A binder for the MRH domain of Autophagy-related protein 27, from Saccharomyces cerevisiae, faced a problem of mixed chemistry. The site spanned strands and loops, with aliphatic and aromatic side chains lying among hydroxyl groups and charges of both signs. Covering nonpolar surface is generally favorable, but burying a polar group without a partner is costly, and a helical binder had to manage both at once.

The target sequence: LSCEKHDVLKKYQVGKFSSLTSTERDTPPSTTIEKWWINVCEEHTVEPPEDCKKNDMLCGLTDVILPGKDAITTQIIDFDKNIGFNVEETESALTLTLKGATWGANSFDAKLEFQCNDNMKQDELTSHTWADKSIQLTLKGPSGCLK

The starting binder, a 72-residue minibinder: MSKLEKEITKFRQKIYDELKEKKKEKEDKKDVIIEEILKVIKFIEENELSVYDAMELFVQILAIFYMIMEDD

Backbone model:
Amino acid sequence: LSCEKHDVLKKYQVGKFSSLTSTERDTPPSTTIEKWWINVCEEHTVEPPEDCKKNDMLCGLTDVILPGKDAITTQIIDFDKNIGFNVEETESALTLTLKGATWGANSFDAKLEFQCNDNMKQDELTSHTWADKSIQLTLKGPSGCLK
Amino acid sequence: MSKLEKEITKFRQKIYDELKEKKKEKEDKKDVIIEEILKVIKFIEENELSVYDAMELFVQILAIFYMIMEDD
Repeated sequence: LSCEKHDVLKKYQVGKFSSLTSTERDTPPSTTIEKWWINVCEEHTVEPPEDCKKNDMLCGLTDVILPGKDAITTQIIDFDKNIGFNVEETESALTLTLKGATWGANSFDAKLEFQCNDNMKQDELTSHTWADKSIQLTLKGPSGCLK
Repeated sequence: MSKLEKEITKFRQKIYDELKEKKKEKEDKKDVIIEEILKVIKFIEENELSVYDAMELFVQILAIFYMIMEDD
């Protein structure tokens, strides 16, 4: 996806960045690592993890770790750029709604909310919320800022 | 931490401890996983876990089972 050809996305810094965020949760006896690779446009400033696809706009990986054991990846969630998305602007955020695969009457969507903060060198994940048939990620950083 | 989160944590820890002990006893792995799955189902029902909490619990327990019993 060329963000310079998109009427809304071309106005924002989102085309300059891809990111890999990592969040650690304490889930005794294990530790759970949740990673999100985000790449809205064609450029890759951060390479995708091996388990993610190059055409992903969003890829989520979950690893589980026990003491003395190698981590295992228990979940892979990805959203292909070519399947489709919608863009919404607000005063404080750039929001993309990504469409996933549908099965029958059901679909699984992701919502990426980029909140502008020009003082950050890269986007940071501030929250994620799993709902019935969707996942919402909120990031703070430069991507949601106007050029 | 919520009361429910504490109960889930205790349950995960209990299963982990049981699996470490059962590995020493070299029981049939199919019998072990069936027994543990039934315990997870009972825990989900008794504590009325949401779909998402139940799914996460299953994923965690299956990962723990694999790492202890299969990953030698």

All structures and binding outcomes described here were computed, and none came from an experiment.

At the start, the binder's first helix lay against the target's T27, P28, P29 and L66. Its third helix crossed the strands, reaching from the target's W130 to the loop bearing K69. Each design was made from the best one so far, called the parent, and compared with it.

## Design 1: positions 12 and 60

This design changed R to F at position 12 and Q to N at position 60. The binder's R12 had rested on the target's T27 and hydrogen-bonded to the backbone of T27 and P28. Its Q60 had hydrogen-bonded to the target's S30 and T32 and touched V64.

The design ranked far lower, and no reliable binding arrangement emerged. Phenylalanine cannot donate side-chain hydrogen bonds, and asparagine has less reach than glutamine, so either change could have been responsible.

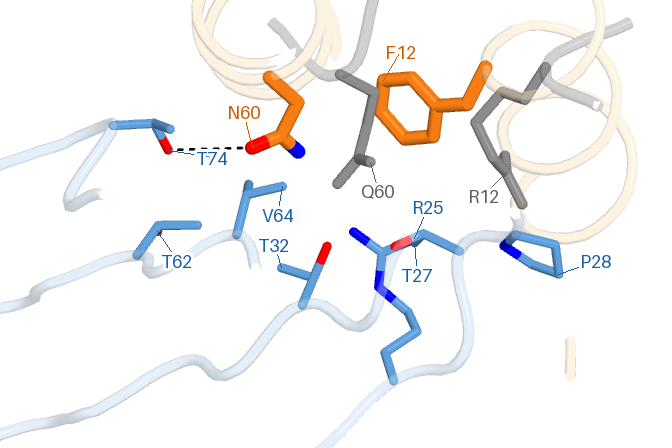
R to F at position 12 and Q to N at position 60 near the target's T27, P28, T32 and V64, with old side chains gray, new ones orange and target residues blue. Throughout, dashed lines are the polar contacts of just the one model drawn; some don't hold up in repeat predictions, and the text doesn't count them.

## Design 2: positions 9 and 56

The changes were T to N at position 9, which had touched the target's P28, and E to R at position 56, which had formed a salt bridge with the target's R25.

Computed binding went down. N9 still met P28, while R56 paired with the target's E34 but stood close to the positive R25. The binder's E5 picked up a salt bridge to R25, and its Q60 lost contact with the target's S30 and V64. Repulsion at position 56 was a plausible cause, though it was not tested alone.

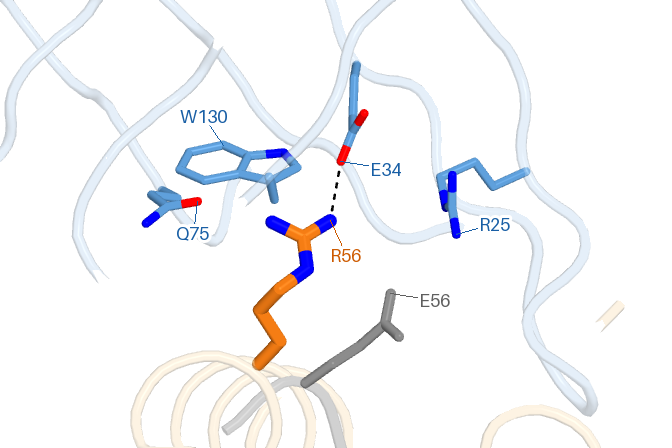
E to R at position 56, among the target's R25, E34, Q75 and W130.

## Design 3: position 63

The single change was A to E at position 63, where the binder's methyl group had sat against the target's V64 and I72.

This ranked far below the parent, and the binder could not be placed with confidence. A larger, charged side chain probably found neither room nor a polar partner on that hydrophobic patch.

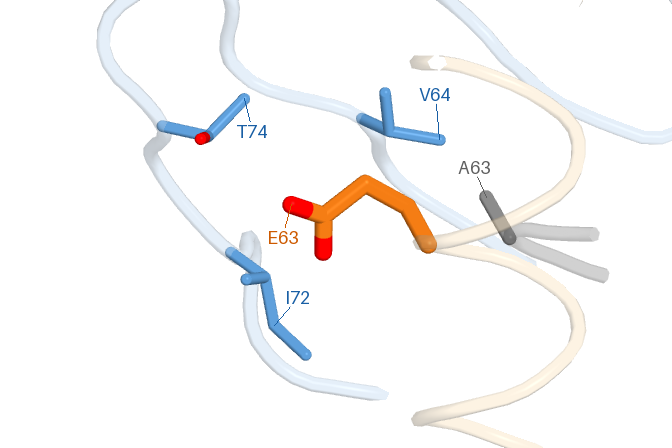
A to E at position 63, beside the target's V64, I72 and T74.

## Design 4: position 52

Next came Y to L at position 52. The tyrosine ring had leaned on the target's W130.

Computed binding stayed about level, and the parent was retained. L52 only grazed the target's A131 and D132, suggesting that the aromatic contact with W130 had contributed little.

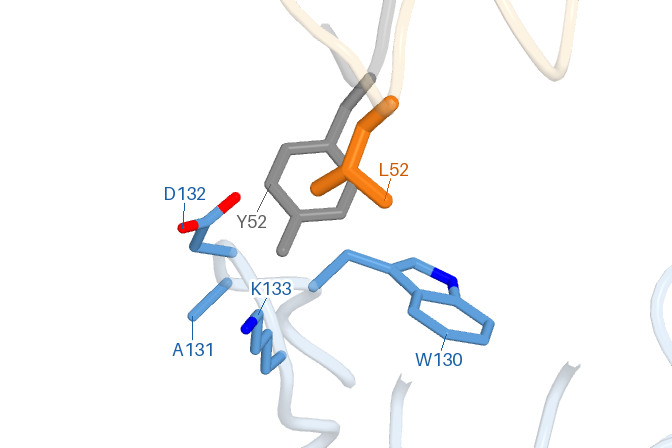
Y to L at position 52, with the target's W130, A131, D132 and K133.

## Design 5: position 63

Here the change was A to I at position 63, again replacing the methyl group that met the target's V64 and I72.

Computed binding went down sharply, with no dependable model of the complex. Isoleucine is nonpolar, so charge alone could not explain the trouble at this position. Added bulk was the likelier common cause.

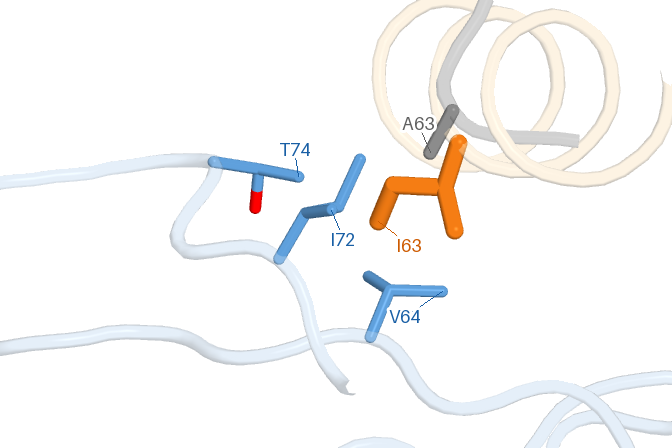
A to I at position 63, with the variant laid onto the parent's pose beside the target's V64, I72 and T74.

## Design 6: positions 9 and 56

This design combined T to Y at position 9 with E to G at position 56. The old residues had touched the target's P28 and paired with its R25, respectively.

It ranked much lower, and its placement on the target was uncertain. Glycine removed the salt-bridging group and tends to destabilize helices, while tyrosine may have crowded P28. The two effects could not be separated.

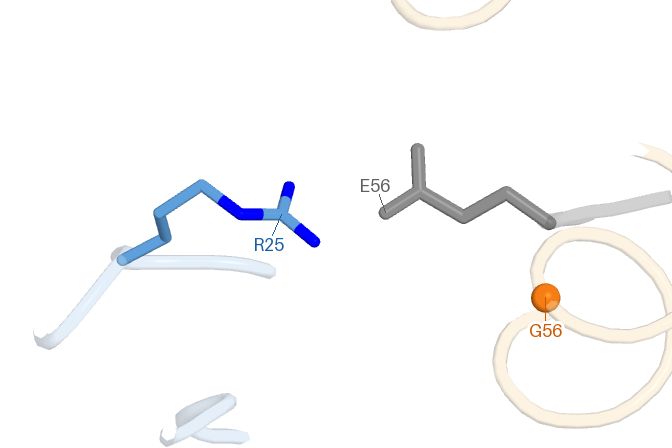
E to G at position 56, opposite the target's R25.

## Design 7: position 60

The change was Q to E at position 60, whose amide had hydrogen-bonded to the target's S30 and T32 while the side chain touched V64.

The design ranked lower. E60 lay against the target's T27 without those hydrogen bonds, and the binder's D71 lost a backbone hydrogen bond to the target's K69, although new contacts formed with the target's I76 and T62. Glutamate matches glutamine in length but cannot ordinarily donate a hydrogen bond, so the neutral amide appeared to matter.

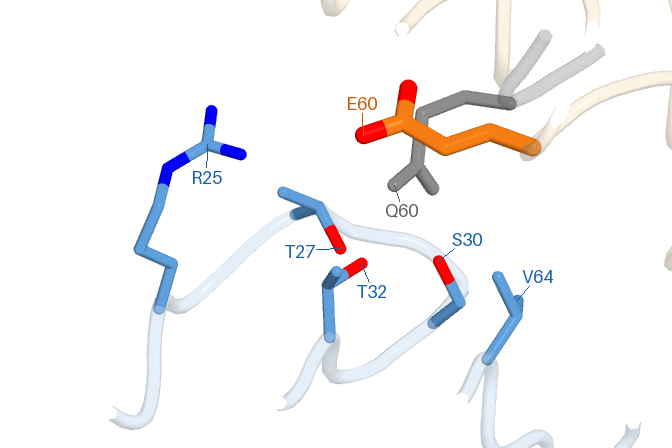
Q to E at position 60, among the target's R25, T27, S30, T32 and V64.

## Design 8: position 63

A to M at position 63 put a flexible side chain where alanine had met the target's V64 and I72.

Computed binding went down by a wide margin. M63 kept both partners and also reached the target's L66, but the binder's Y16, Y66 and M67 lost their contacts with the target's L66, I72 and V64, respectively. The longer side chain seemed to gain its own contact at its neighbors' expense.

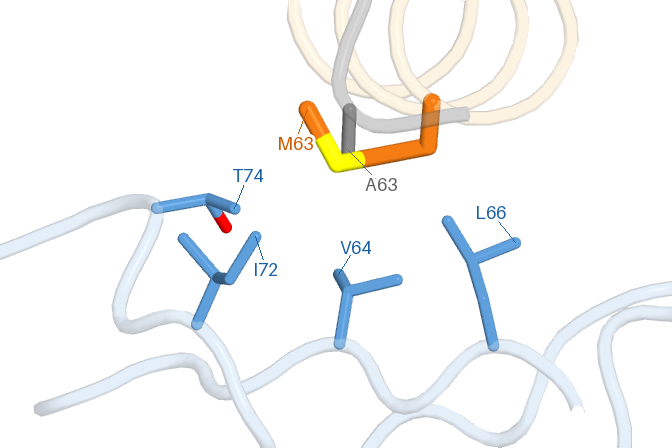
A to M at position 63, with the target's V64, L66, I72 and T74.

## Design 9: position 13

This design changed Q to N at position 13, where glutamine had only brushed the target's P28 and P29.

It ranked below the parent. N13 was just as marginal a contact. Farther away, the binder's M67 left the target's V64, and its D71 traded a backbone hydrogen bond to the target's K69 for a salt bridge. The local contacts did not explain the drop, though asparagine's weaker preference for helices may have contributed.

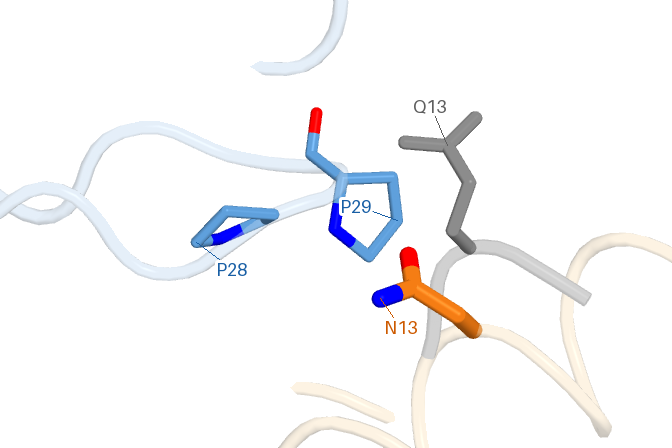
Q to N at position 13, near the target's P28 and P29.

## Design 10: position 63

With A to L at position 63, leucine replaced the alanine lodged against the target's V64 and I72.

The design ranked far lower. L63 retained only V64; the binder's Y16 and I64 came away from the target's L66, and its Y66 from the target's I72. New contacts with the target's W103 and K69 did not compensate. Charged, branched and flexible replacements had all fared badly, implying that this position lacked room for them.

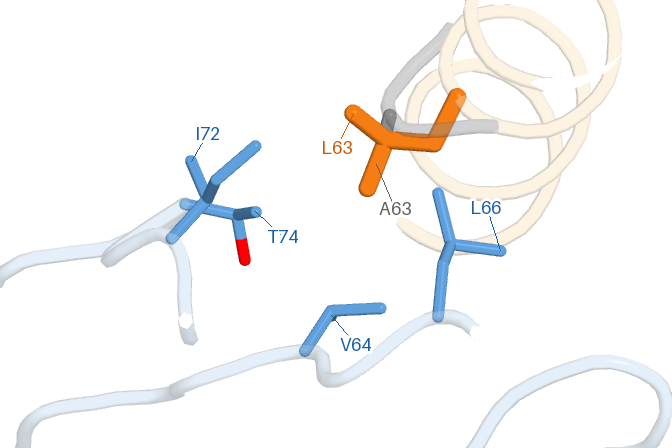
A to L at position 63, facing the target's V64, L66, I72 and T74.

## Design 11: position 12

The change was R to T at position 12, removing the arginine that lay along the target's T27 and hydrogen-bonded to the backbone of T27 and P28.

Computed binding went down steeply, and no convincing complex was predicted. This time position 12 had changed alone, which showed that it mattered to the prediction. Threonine was probably too short to reach the backbone groups that arginine had engaged.

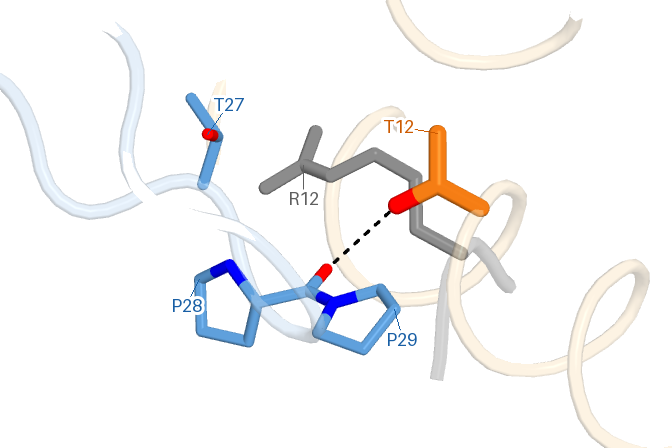
R to T at position 12, beside the target's T27, P28 and P29.

## Design 12: position 13

Q to M at position 13 replaced the glutamine that had skimmed the target's P28 and P29.

This design ranked higher and became the parent. M13 settled against both prolines, and the binder's M55 gained contact with the target's W130. Proline rings offer nonpolar surface, which a long hydrophobic side chain probably covered better than either glutamine or asparagine.

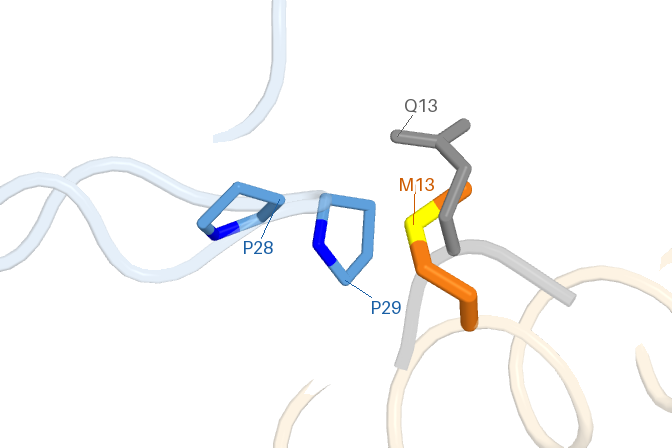
Q to M at position 13, with the target's P28 and P29.

## Design 13: position 64

On the parent carrying M13, the change was I to L at position 64. The isoleucine had contacted the target's P29 and L66.

Computed binding went up, and L64 was carried forward. It touched the same target residues, while the binder's M55 lost contact with the target's W130, so the contacts did not account for the gain. Leucine branches farther from the backbone and may have suited the helix or the local shape better.

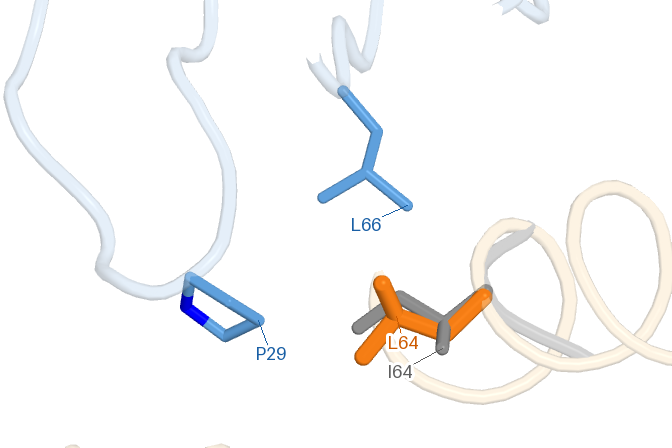
I to L at position 64 of the binder, against the target's P29 and L66.

## Design 14: positions 52 and 56

This design paired Y to K at position 52 with E to D at position 56. In the current parent, Y52 touched the target's W130 and hydrogen-bonded to its E34. The binder's E56 formed a salt bridge with the target's R25 but also lay near the negative E34.

The design ranked higher, and both changes joined M13 and L64 in the parent. K52 lay against W130 without the hydrogen bond, and D56 kept both the salt bridge and the proximity to E34. The binder's V51 gained contact with the target's N106 and D132, including a backbone hydrogen bond to D132. This end of the helix may have seated more closely, but neither change could be credited alone.

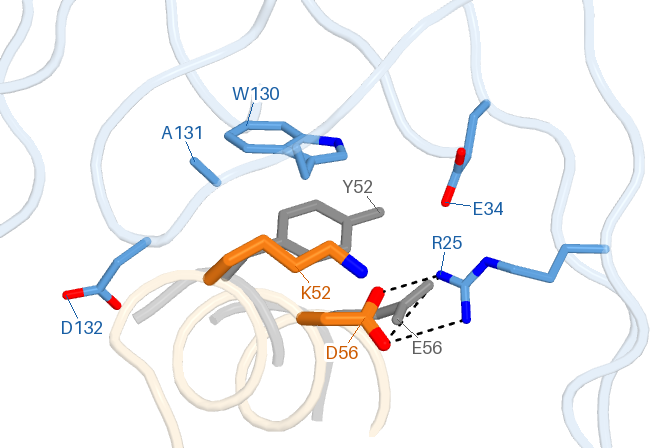
Y to K at position 52 and E to D at position 56, among the target's R25, E34, W130, A131 and D132.

## Design 15: positions 12 and 56

The changes were R to E at position 12 and D to A at position 56. R12 had hydrogen-bonded to the target's backbone at T27 and P28, and D56 had paired with the target's R25, close to E34.

The result ranked far lower, with no trustworthy placement of the binder. Glutamate could not replace arginine as a hydrogen-bond donor, and alanine could not form a salt bridge. Either loss, or both, may have caused the fall.

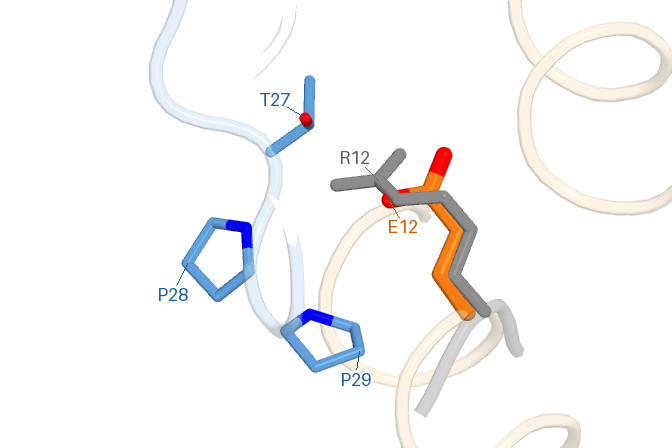
R to E at position 12, near the target's T27, P28 and P29.

## Design 16: position 67

The change was M to V at position 67. Methionine had nestled among the target's V64, L66, K69 and I72, with a backbone hydrogen bond to K69.

Computed binding went down, so methionine stayed. V67 lost the target's V64 and the hydrogen bond, and at the helix's other end the binder's V51 came away from the target's D132. The shorter, branched side chain probably filled the space less well and shifted the helix.

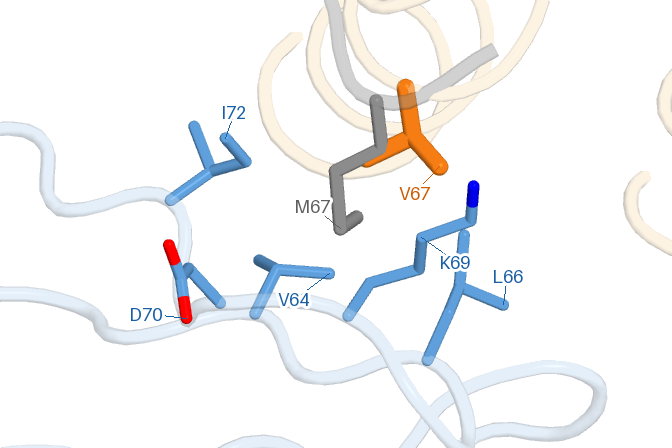
M to V at position 67, with the target's V64, L66, K69, D70 and I72.

## Design 17: positions 51 and 55

This design changed V to T at position 51 and M to E at position 55. V51 had touched the target's W103, N106, F108 and D132, with a backbone hydrogen bond to D132. M55 had lain against the target's W103, F108 and W130.

It ranked much lower and was set aside. T51 made no consistent contact, E55 only brushed the target's Q75, and the binder's F58 and V59 lost the target's W103 and T62, respectively. Polar groups probably suited this aromatic patch poorly, though the share of each change was unknown.

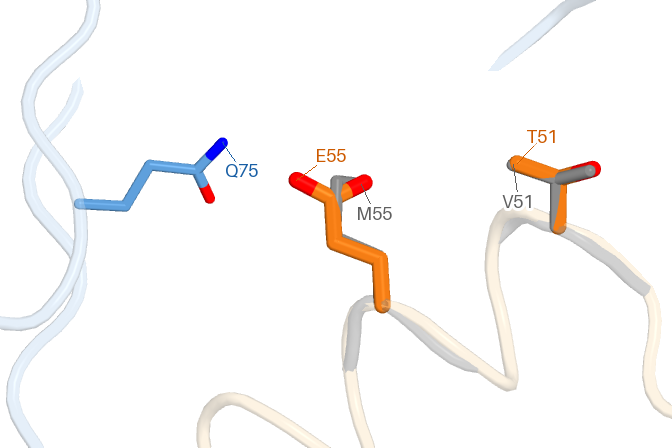
V to T at position 51 and M to E at position 55, with the parent laid onto the new pose and the target's Q75 drawn.

## The resulting binder

Design 14 was the best overall, carrying M13, K52, D56 and L64. It ranked far higher than the starting binder, and its interface was predicted with confidence.

Its sequence: MSKLEKEITKFRMKIYDELKEKKKEKEDKKDVIIEEILKVIKFIEENELSVKDAMDLFVQILALFYMIMEDD

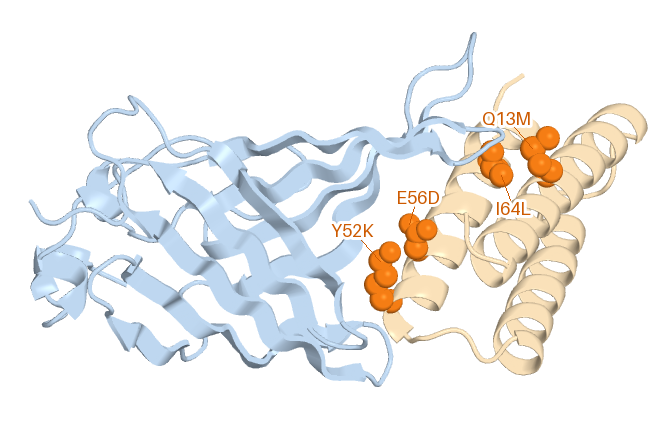
The final complex, with the target pale blue, the binder pale orange and the side chains that differ from the start as orange spheres.

## What the predictions favored

On the binder's first helix, the predictions favored arginine at position 12 to hydrogen-bond to the target's backbone, and nonpolar methionine at position 13 to cover the target's P28 and P29.

On the third helix, they favored alanine at position 63 against the target's V64 and I72, leucine at 64 and the long methionine at 67. Glutamine at 60 served the target's S30 and T32. An acidic residue at 56 suited the target's R25, although this position was only changed alongside others, while position 52 did not need an aromatic ring. The binder's hydrophobic V51, M55 and F58 covered the aromatic patch around the target's W103, and its Y16, V59 and Y66, never varied, added further nonpolar contact.

The predictions argued against enlarging position 63, replacing the arginine at 12 or the glutamine at 60, shortening position 13 or 67, and making positions 51 and 55 polar together.